Designing a minibinder against Immunity protein 42

The target is Immunity protein 42, with the sequence: MIFGQPFEFAVFYETLEKTDDNYWKYGIFSFFIDDEIYPSKGSNYTLPIAINYLKDSQQEINSCKSVGLSLSENESELITQLAHSHGILLDSDPDDLELPDSEALGVFLSPTEISDVGFYLFYYPKDNDEECLIYSSDYGSTAKKTTLKKGTVSNVLQKLPCQEAI

The starting design is a 63-residue minibinder: NEVKELIKTLEENETHFLKLAFKAAKRNKDSPSERYPFKQAIINFFSRHGVDDTEYIESLLDQ

Co-folded model of the target and the binder:
């Protein structure tokens, strides 16, 4: 099941296993960003948890403000600021680093099982016409940025199915 | 064959999906547990379009 445009932004899942009552579904879950697939290694994910996390993120995307982050900075600095604002420590951080309570910047889109394998995906609005994805495949050590037409992410997420339809 | 004929009819996003899923399955050729989900997703994609030539699909993955 593909939601969106893989050459730009899409969410993909494939149900491979189900419980007897069809409530829990397991299988592959991936993002397509800028004609690449993330995560790039196959695993058997808990699909309702991942999909519902993304559906619930739509409210945060719709209210997210374009303040507190300078998009002119390099991707490594962007991912670090985004992660820290969400209380996420990176491997490159000092062992004694303490993060202050602050307003989150952007929206963290990686469901727990996806972030556990090192894929960090952040949404950040740029202006009225554009929005950005800032993402890492290596626990925030390196990052990429892509620019999308405003509303692209929300349009994909709003199409994701309810739990029964997975 | 049916696989080749179906590929000619796919929409752009479906073509990109197959490209990326095949690429991921090939990248994981030495790790069956990391390869299998992508292989099965490709097989299921063709099956949903009425194409069940699993042997040919697997031969493409092994190239």
């Amino acid at each position: 099941m593909i939601f969106g445009q893989p050459f730009e932004f899409a969410v993909f899942y494939e149900t491979l296993e189900k419980t007897d009552d069809n409530y829990w579904k397991y299988g592959i879950f991936s993002f397509f960003i800028d004609d690449e697939i993330y995560p790039s290694k196959g695993s058997n994910y808990t699909l309702p948890i991942a999909i519902n996390y993304l559906k619930d993120s739509q409210q945060e995307i719709n209210s997210c403000k374009s303040v507190g982050l300078s998009l002119s900075e390099n991707e490594s600095e962007l991912i670090t600021q985004l992660a820290h604002s969400h209380g996420i420590l990176l491997d490159s951080d000092p062992d004694d680093l303490e993060l202050p309570d602050s307003e989150a910047l952007g929206v963290f889109l990686s469901p727990t099982e996806i972030s556990d394998v090192g894929f960090y995906l952040f949404y950040y609005p740029k202006d009225n016409d554009e929005e950005c994805l800032i993402y890492s495949s290596d626990y925030g050590s390196t990052a990429k940025k892509t620019t999308l037409k405003k509303g692209t992410v929300s349009n994909v997420l709003q199409k994701l199915p309810c739990q029964e339809a997975i | 064959n049916e696989v080749k004929e179906l590929i000619k009819t796919l929409e752009e996003n479906e073509t990109h999906f197959l490209k990326l899923a095949f690429k991921a399955a090939k990248r994981n050729k030495d790790s069956p547990s990391e390869r299998y989900p992508f292989k099965q997703a490709i097989i299921n994609f063709f099956s949903r379009h009425g194409v069940d030539d699993t042997e040919y699909i697997e031969s493409l993955l092994d190239q």

All structures and binding changes described here come from a model's prediction of each variant's interface, not from measurement.

The first step makes two substitutions in the binder, Glu12Arg/Ala41Gly. Glu12, in helix 2, only grazes the target's Phe7, while Ala41, in helix 3, rests against the target's strand residues Phe12 and Glu14. Computed binding goes down, and the starting design remains the current lead. Arg12 makes fuller contact with Phe7, but Gly41 hardly reaches the target, and the binder's Phe38 loses contact with target Ile28. The missing methyl group may be the cost, though this step cannot separate the two changes.

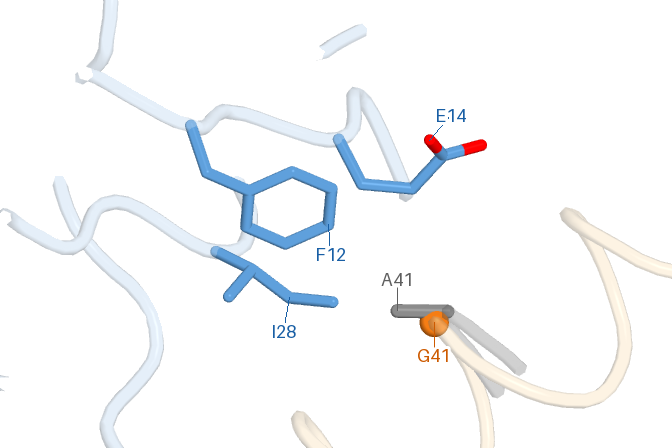
Ala41Gly near target Phe12, Glu14 and Ile28, with the old side chain in gray, the new one in orange and target residues in blue. Only one of the repeated predictions is pictured each time, with dashes for its possible hydrogen bonds; the discussion ignores those that don't recur across predictions.

Phe17Leu changes a helix 2 residue whose ring lies on a hydrophobic patch formed by the target's Ile2, Phe12 and Phe32. The variant is predicted to bind worse and is set aside. Leucine reaches the same residues, so the contacts alone do not explain the drop. In this background, the smaller side chain may fill the space less completely.

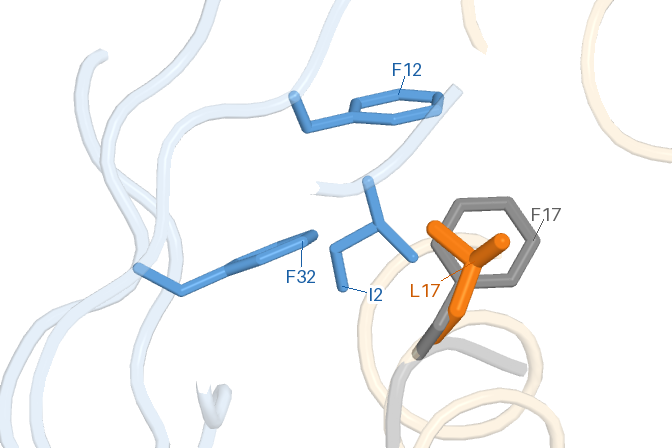
Phe17Leu with the target's Ile2, Phe12 and Phe32.

Next, Ala41Leu enlarges the helix 3 side chain that meets the target's Phe12 and Glu14. The modelled interface deteriorates, so alanine stays. The binder can no longer be placed reliably on the target, which leaves no new contacts to interpret. A likely reason is that the helix runs too close to the target's strands here to accommodate a leucine.

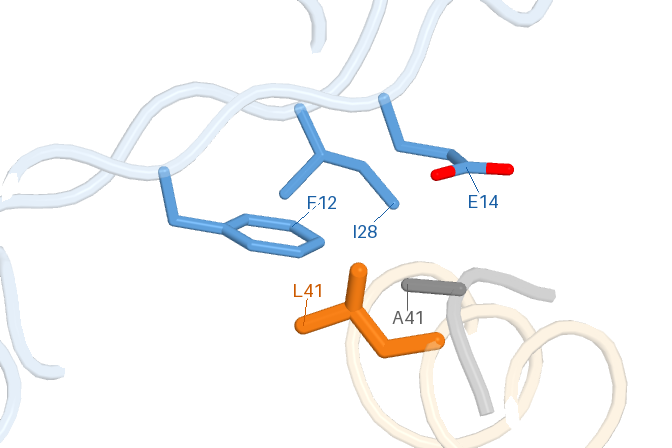
Ala41Leu beside target Phe12, Glu14 and Ile28.

Lys19, in helix 2, forms a salt bridge with the target's loop residue Asp35, and Lys19Arg exchanges one positive side chain for another. Computed binding is essentially unchanged, and the current lead keeps its lysine. Arginine makes the same salt bridge, while elsewhere the binder's Ala41 loses contact with target Phe12. Either basic group appears able to pair with this aspartate.

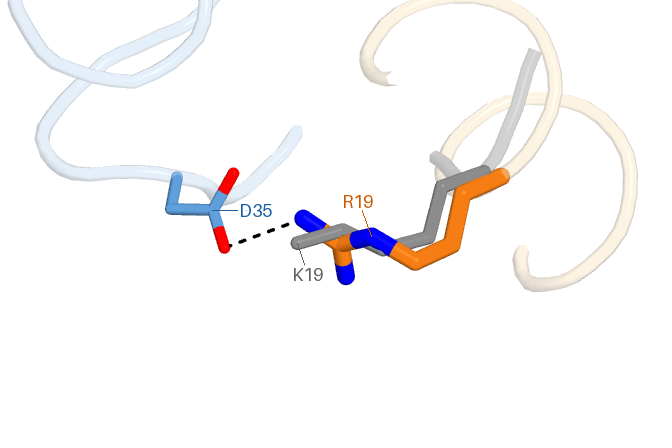
Lys19Arg and the target's Asp35.

His16Met/Phe38Trp alters helices 2 and 3 together. His16 lies against the target's Pro6 and Phe7 and hydrogen bonds to its Asp35, while Phe38 sits among target Ile28, Ile37, Ser40, Lys41 and Gly42. The pair is computed to be unfavorable and is dropped. No dependable binding arrangement emerges. Methionine cannot reproduce histidine's hydrogen bond, and tryptophan may be too bulky for its site, so either or both could be responsible.

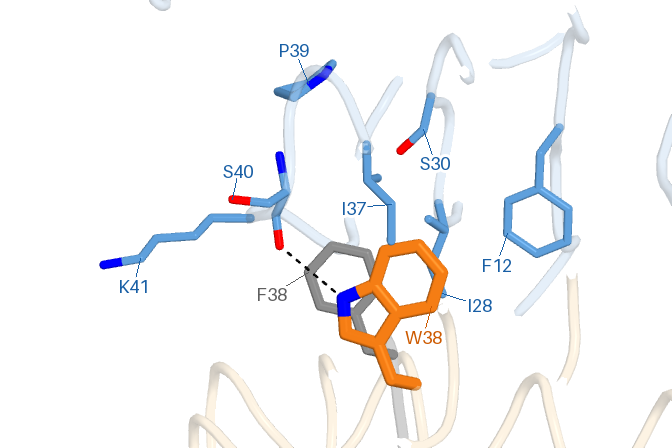
Phe38Trp among target Phe12, Ile28, Ser30, Ile37, Pro39, Ser40 and Lys41.

Phe38Tyr adds only a hydroxyl to the ring that contacts the target's Ile28, Ile37 and the loop from Ser40 to Gly42. Computed binding goes down, and phenylalanine is retained. The variant's position on the target is uncertain. The site may lack room for the hydroxyl, or may shield it from water without offering a hydrogen bond in return.

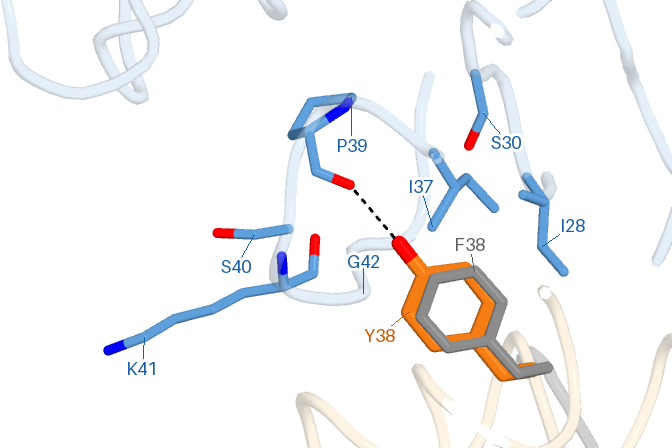
Phe38Tyr with the target's Ile28, Ser30, Ile37 and Pro39 through Gly42.

Ala41Gly, now on its own, removes the methyl group that touches target Phe12 and Glu14. This design is predicted to bind worse and is not kept. It has no well-defined placement on the target. Glycine gives up nonpolar contact and tends to loosen a helix. Taken with the leucine result, this suggests a close fit for which alanine is about the right size.

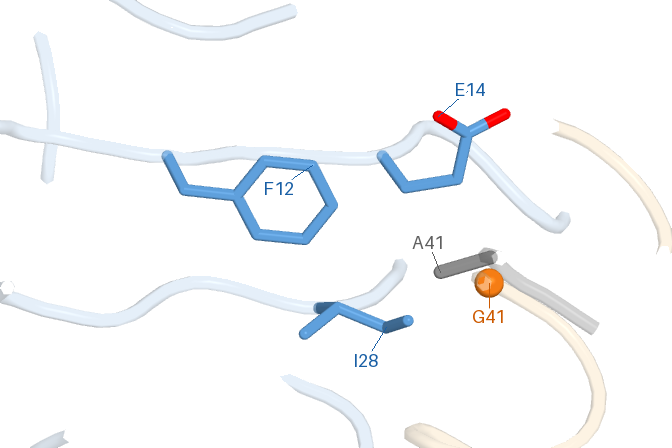
Ala41Gly facing target Phe12, Glu14 and Ile28.

One turn along helix 3, Asn44Ile replaces a polar residue that both touches the target's Glu14 and hydrogen bonds to it. The modelled interface improves, and this variant becomes the current lead. Ile44 still lies against Glu14, without the hydrogen bond, while the binder's Phe38 and Ala41 lose their contacts with target Ile28 and Glu14, respectively. These losses do not explain a gain. Possibly isoleucine covers the nonpolar stem of the glutamate well, and the hydrogen bond was worth little in competition with water.

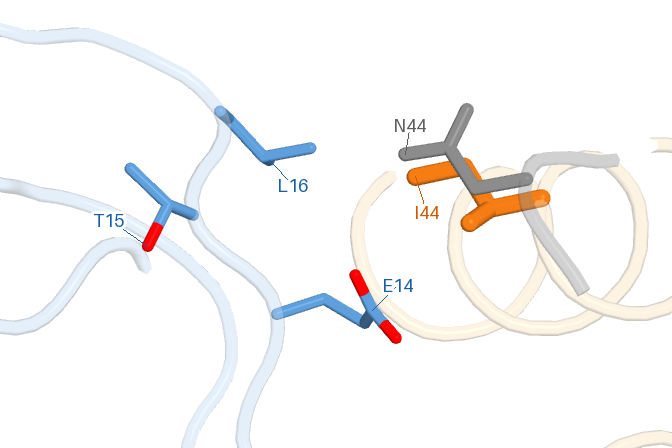
Asn44Ile alongside the target's Glu14, Thr15 and Leu16.

The following step applies Asn13Thr/Phe17Leu to neighboring turns of helix 2. Asn13 touches the target's Pro6, and Phe17 covers its Ile2, Phe12 and Phe32. Computed binding goes up, so both substitutions join Asn44Ile in the current lead. Thr13 contacts target Ile2 and hydrogen bonds to target Gln5, while Leu17 keeps the partners of the phenylalanine. Since Phe17Leu alone was unfavorable earlier, the threonine may supply the gain, or the two may fit well together. Asn13Thr is not tested alone and the background has changed, so the credit cannot be assigned.

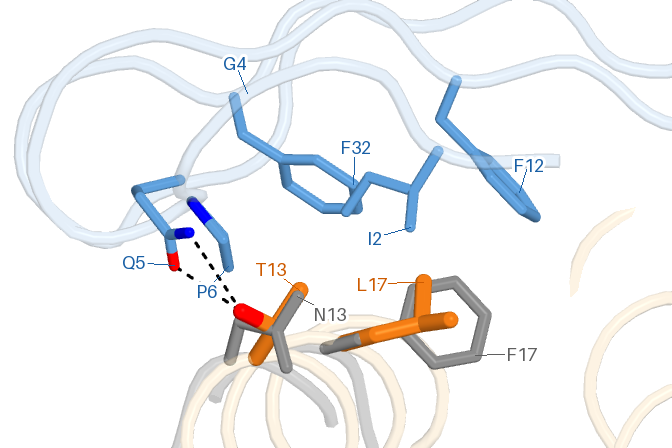
Asn13Thr/Phe17Leu with target Ile2, Gly4, Gln5, Pro6, Phe12 and Phe32.

Leu20Gly takes away a helix 2 side chain that lies across the target's Phe32, Asp35 and Glu36. The modelled interface deteriorates sharply, and the change is discarded. The prediction no longer settles on a bound arrangement. Leucine probably provides important nonpolar cover for Phe32, and a flexible glycine may also weaken the helix that presents the neighboring contacts.

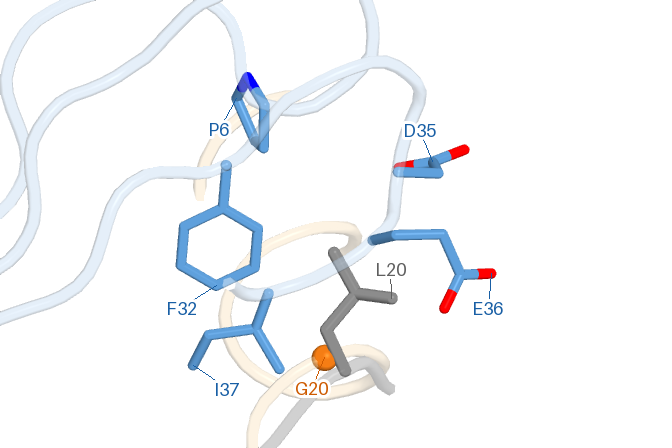
Leu20Gly near the target's Pro6, Phe32, Asp35, Glu36 and Ile37.

Ala41Leu is then applied to the current lead, in which the alanine rests on target Phe12. The variant is predicted to bind far worse, and Ala41 remains. As before, it cannot be positioned with confidence. The substitutions adopted at binder positions 13, 17 and 44 apparently have not opened room for a larger side chain here.

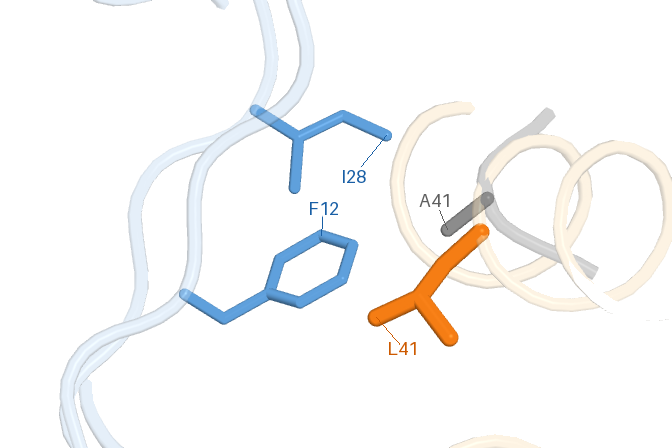
Ala41Leu next to target Phe12 and Ile28.

Phe38Asn puts a small amide in place of the helix 3 ring that now contacts the target's Ile37, Ser40, Lys41 and Gly42. It is computed to be strongly unfavorable and is rejected. There is no trustworthy complex to inspect, but asparagine presumably cannot replace the ring's broad nonpolar surface. Together with the tyrosine result, this points to a site sensitive to both shape and polarity.

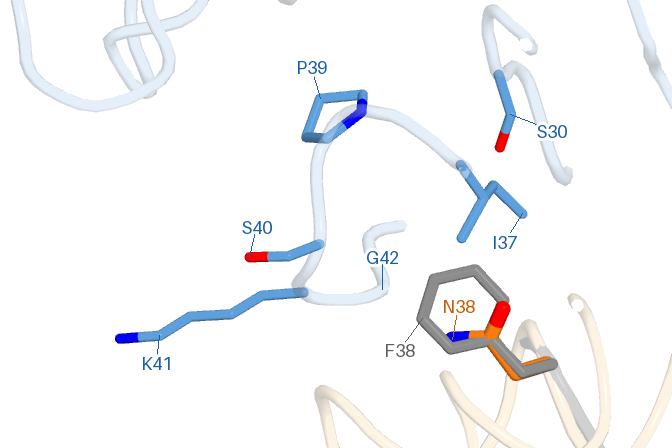
Phe38Asn, laid onto the earlier design's pose, with target Ser30, Ile37 and Pro39 through Gly42.

In helix 2, Lys23Tyr replaces a lysine that forms a salt bridge with the target's Glu36. Computed binding goes down steeply, so the lysine is kept. Where the variant would sit is unclear. Tyrosine has no positive charge to offer the glutamate, and its rigid ring may fit poorly where a flexible chain reached across.

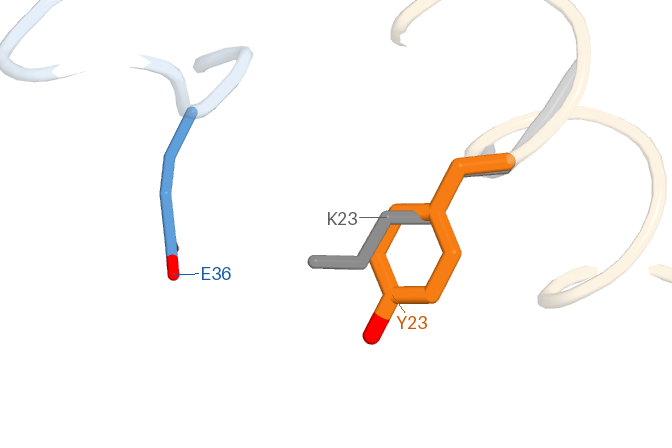
Lys23Tyr and the target's Glu36.

Arg48Gln makes a helix 3 residue shorter and neutral, at a position where arginine forms a salt bridge with target Glu14. The result is predicted to bind much worse, and the current lead stands. No reliable bound geometry is found. Loss of the charge pair is an obvious candidate, but without a structure this result does not establish that the salt bridge is required.

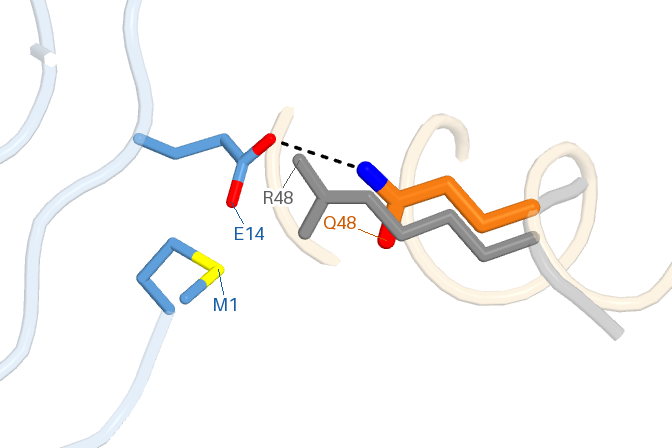
Arg48Gln beside target Met1 and Glu14.

Ala24Gly trims a helix 2 residue that only brushes the target's Ile37. The modelled interface deteriorates markedly, and alanine is retained. Gly24 makes no lasting contact with the target. Elsewhere, the binder's Thr13 picks up target Pro6 and its Leu20 picks up target Ile37, while its Glu12 loses target Phe7. These small shifts hardly account for so large a drop. Glycine may instead destabilize the helix, in which case the alanine matters mainly as structural support.

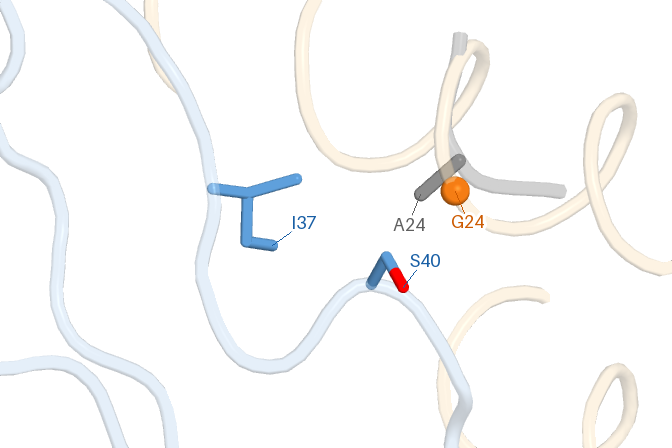
Ala24Gly near the target's Ile37 and Ser40.

Ala21Leu lengthens a helix 2 side chain that has no consistent contact with the target. Computed binding goes up substantially, and the substitution enters the current lead. Leu21 reaches the target's Phe12, and the binder's Thr13 now also lies against target Gln5. The leucine probably fills unused space beside the binder's Leu17 and Ala41, which touch the same phenylalanine, making the hydrophobic contact more continuous. Unlike Ala41, this alanine stood clear of the target and seems to have had room to grow.

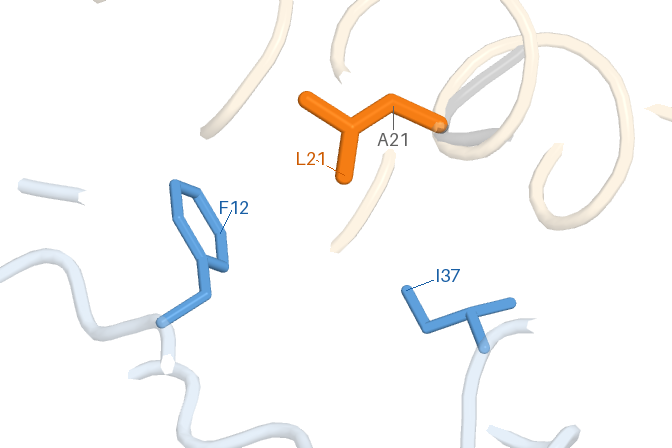
Ala21Leu with target Phe12 and Ile37.

Arg48Glu reverses the charge of a residue that, in the current lead, touches the target's Met1 and forms a salt bridge with its Glu14. The variant is predicted to bind about as well, and it is not adopted. Glu48 sits close to the like-charged Glu14, which would ordinarily be a penalty, so the contacts explain neither this tolerance nor the contrast with Arg48Gln. Perhaps the interface depends less on position 48 once Leu21 is present.

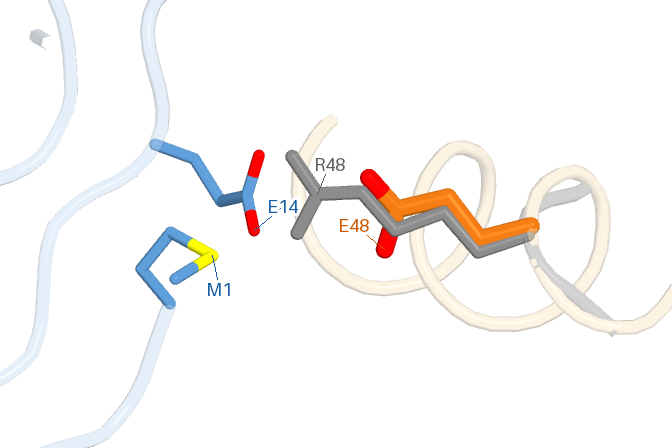
Arg48Glu beside the target's Met1 and Glu14.

Leu20Glu/Asn28Ser changes two helix 2 residues. Leu20 contacts target Phe32, Asp35 and Glu36, and Asn28 hydrogen bonds to the backbone of target Ser40. The combination is computed to be unfavorable and is left out. Glu20 still touches Phe32 and Asp35 but brings negative charge close to Asp35 and Glu36, and Ser28 holds no stable contact. The binder's Lys19 and Arg27 lose their salt bridges, with Arg27 bonding to the Ser40 backbone instead. Its His16 gains packing against Asp35, and its Thr13 leaves target Ile2. Charge repulsion is a plausible cause, though the shorter side chain at position 28 may contribute.

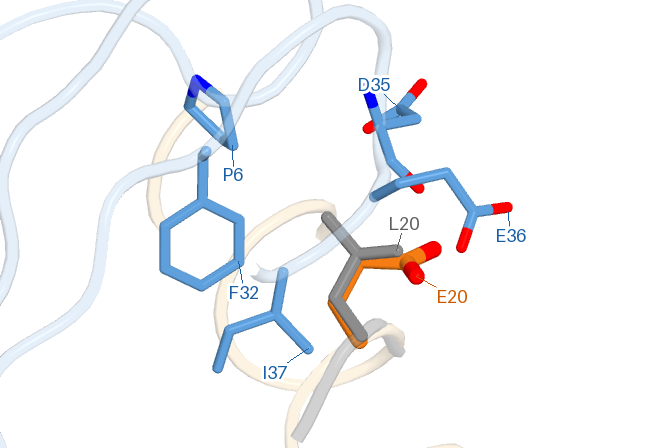
Leu20Glu among target Pro6, Phe32, Asp35, Glu36 and Ile37.

The best design overall carries Asn13Thr/Phe17Leu/Ala21Leu/Asn44Ile. It is predicted to bind far better than the starting design, and its interface is modelled with confidence. Its sequence is: NEVKELIKTLEETETHLLKLLFKAAKRNKDSPSERYPFKQAIIIFFSRHGVDDTEYIESLLDQ

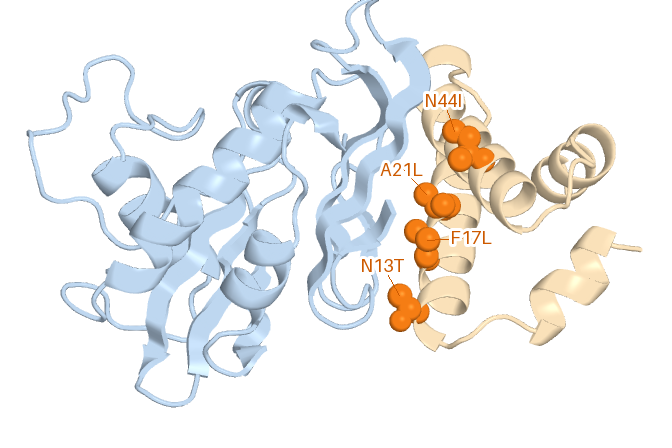
The whole final complex, with the target in pale blue, the binder in pale orange and the side chains that differ from the start as orange spheres.

Against this target, the predictions favor a closely fitted hydrophobic center over the target's Ile2, Phe12 and Phe32. Binder leucines at 17, 20 and 21 provide it, with Leu21 the clearest single gain and Leu17 adopted only in company with Thr13, which hydrogen bonds to target Gln5. On helix 3, they favor phenylalanine at 38 against target Ile37 and the adjoining loop, alanine at 41, and isoleucine over asparagine at 44.

Around that center, the predictions favor positive side chains facing the target's Asp35 and Glu36: lysine or arginine at binder position 19 and lysine at 23. The best design also keeps the Arg27 salt bridge and the hydrogen bonds of His16 and Asn28, none of which is tested alone. Arginine is a reasonable choice at 48, although the evidence that its charge matters is mixed. The computed results argue against glycine at 20, 24 or 41, extra bulk at 41, polar replacements at 38, tyrosine at 23 and, probably, a negative charge at 20 beside the target's acidic pair.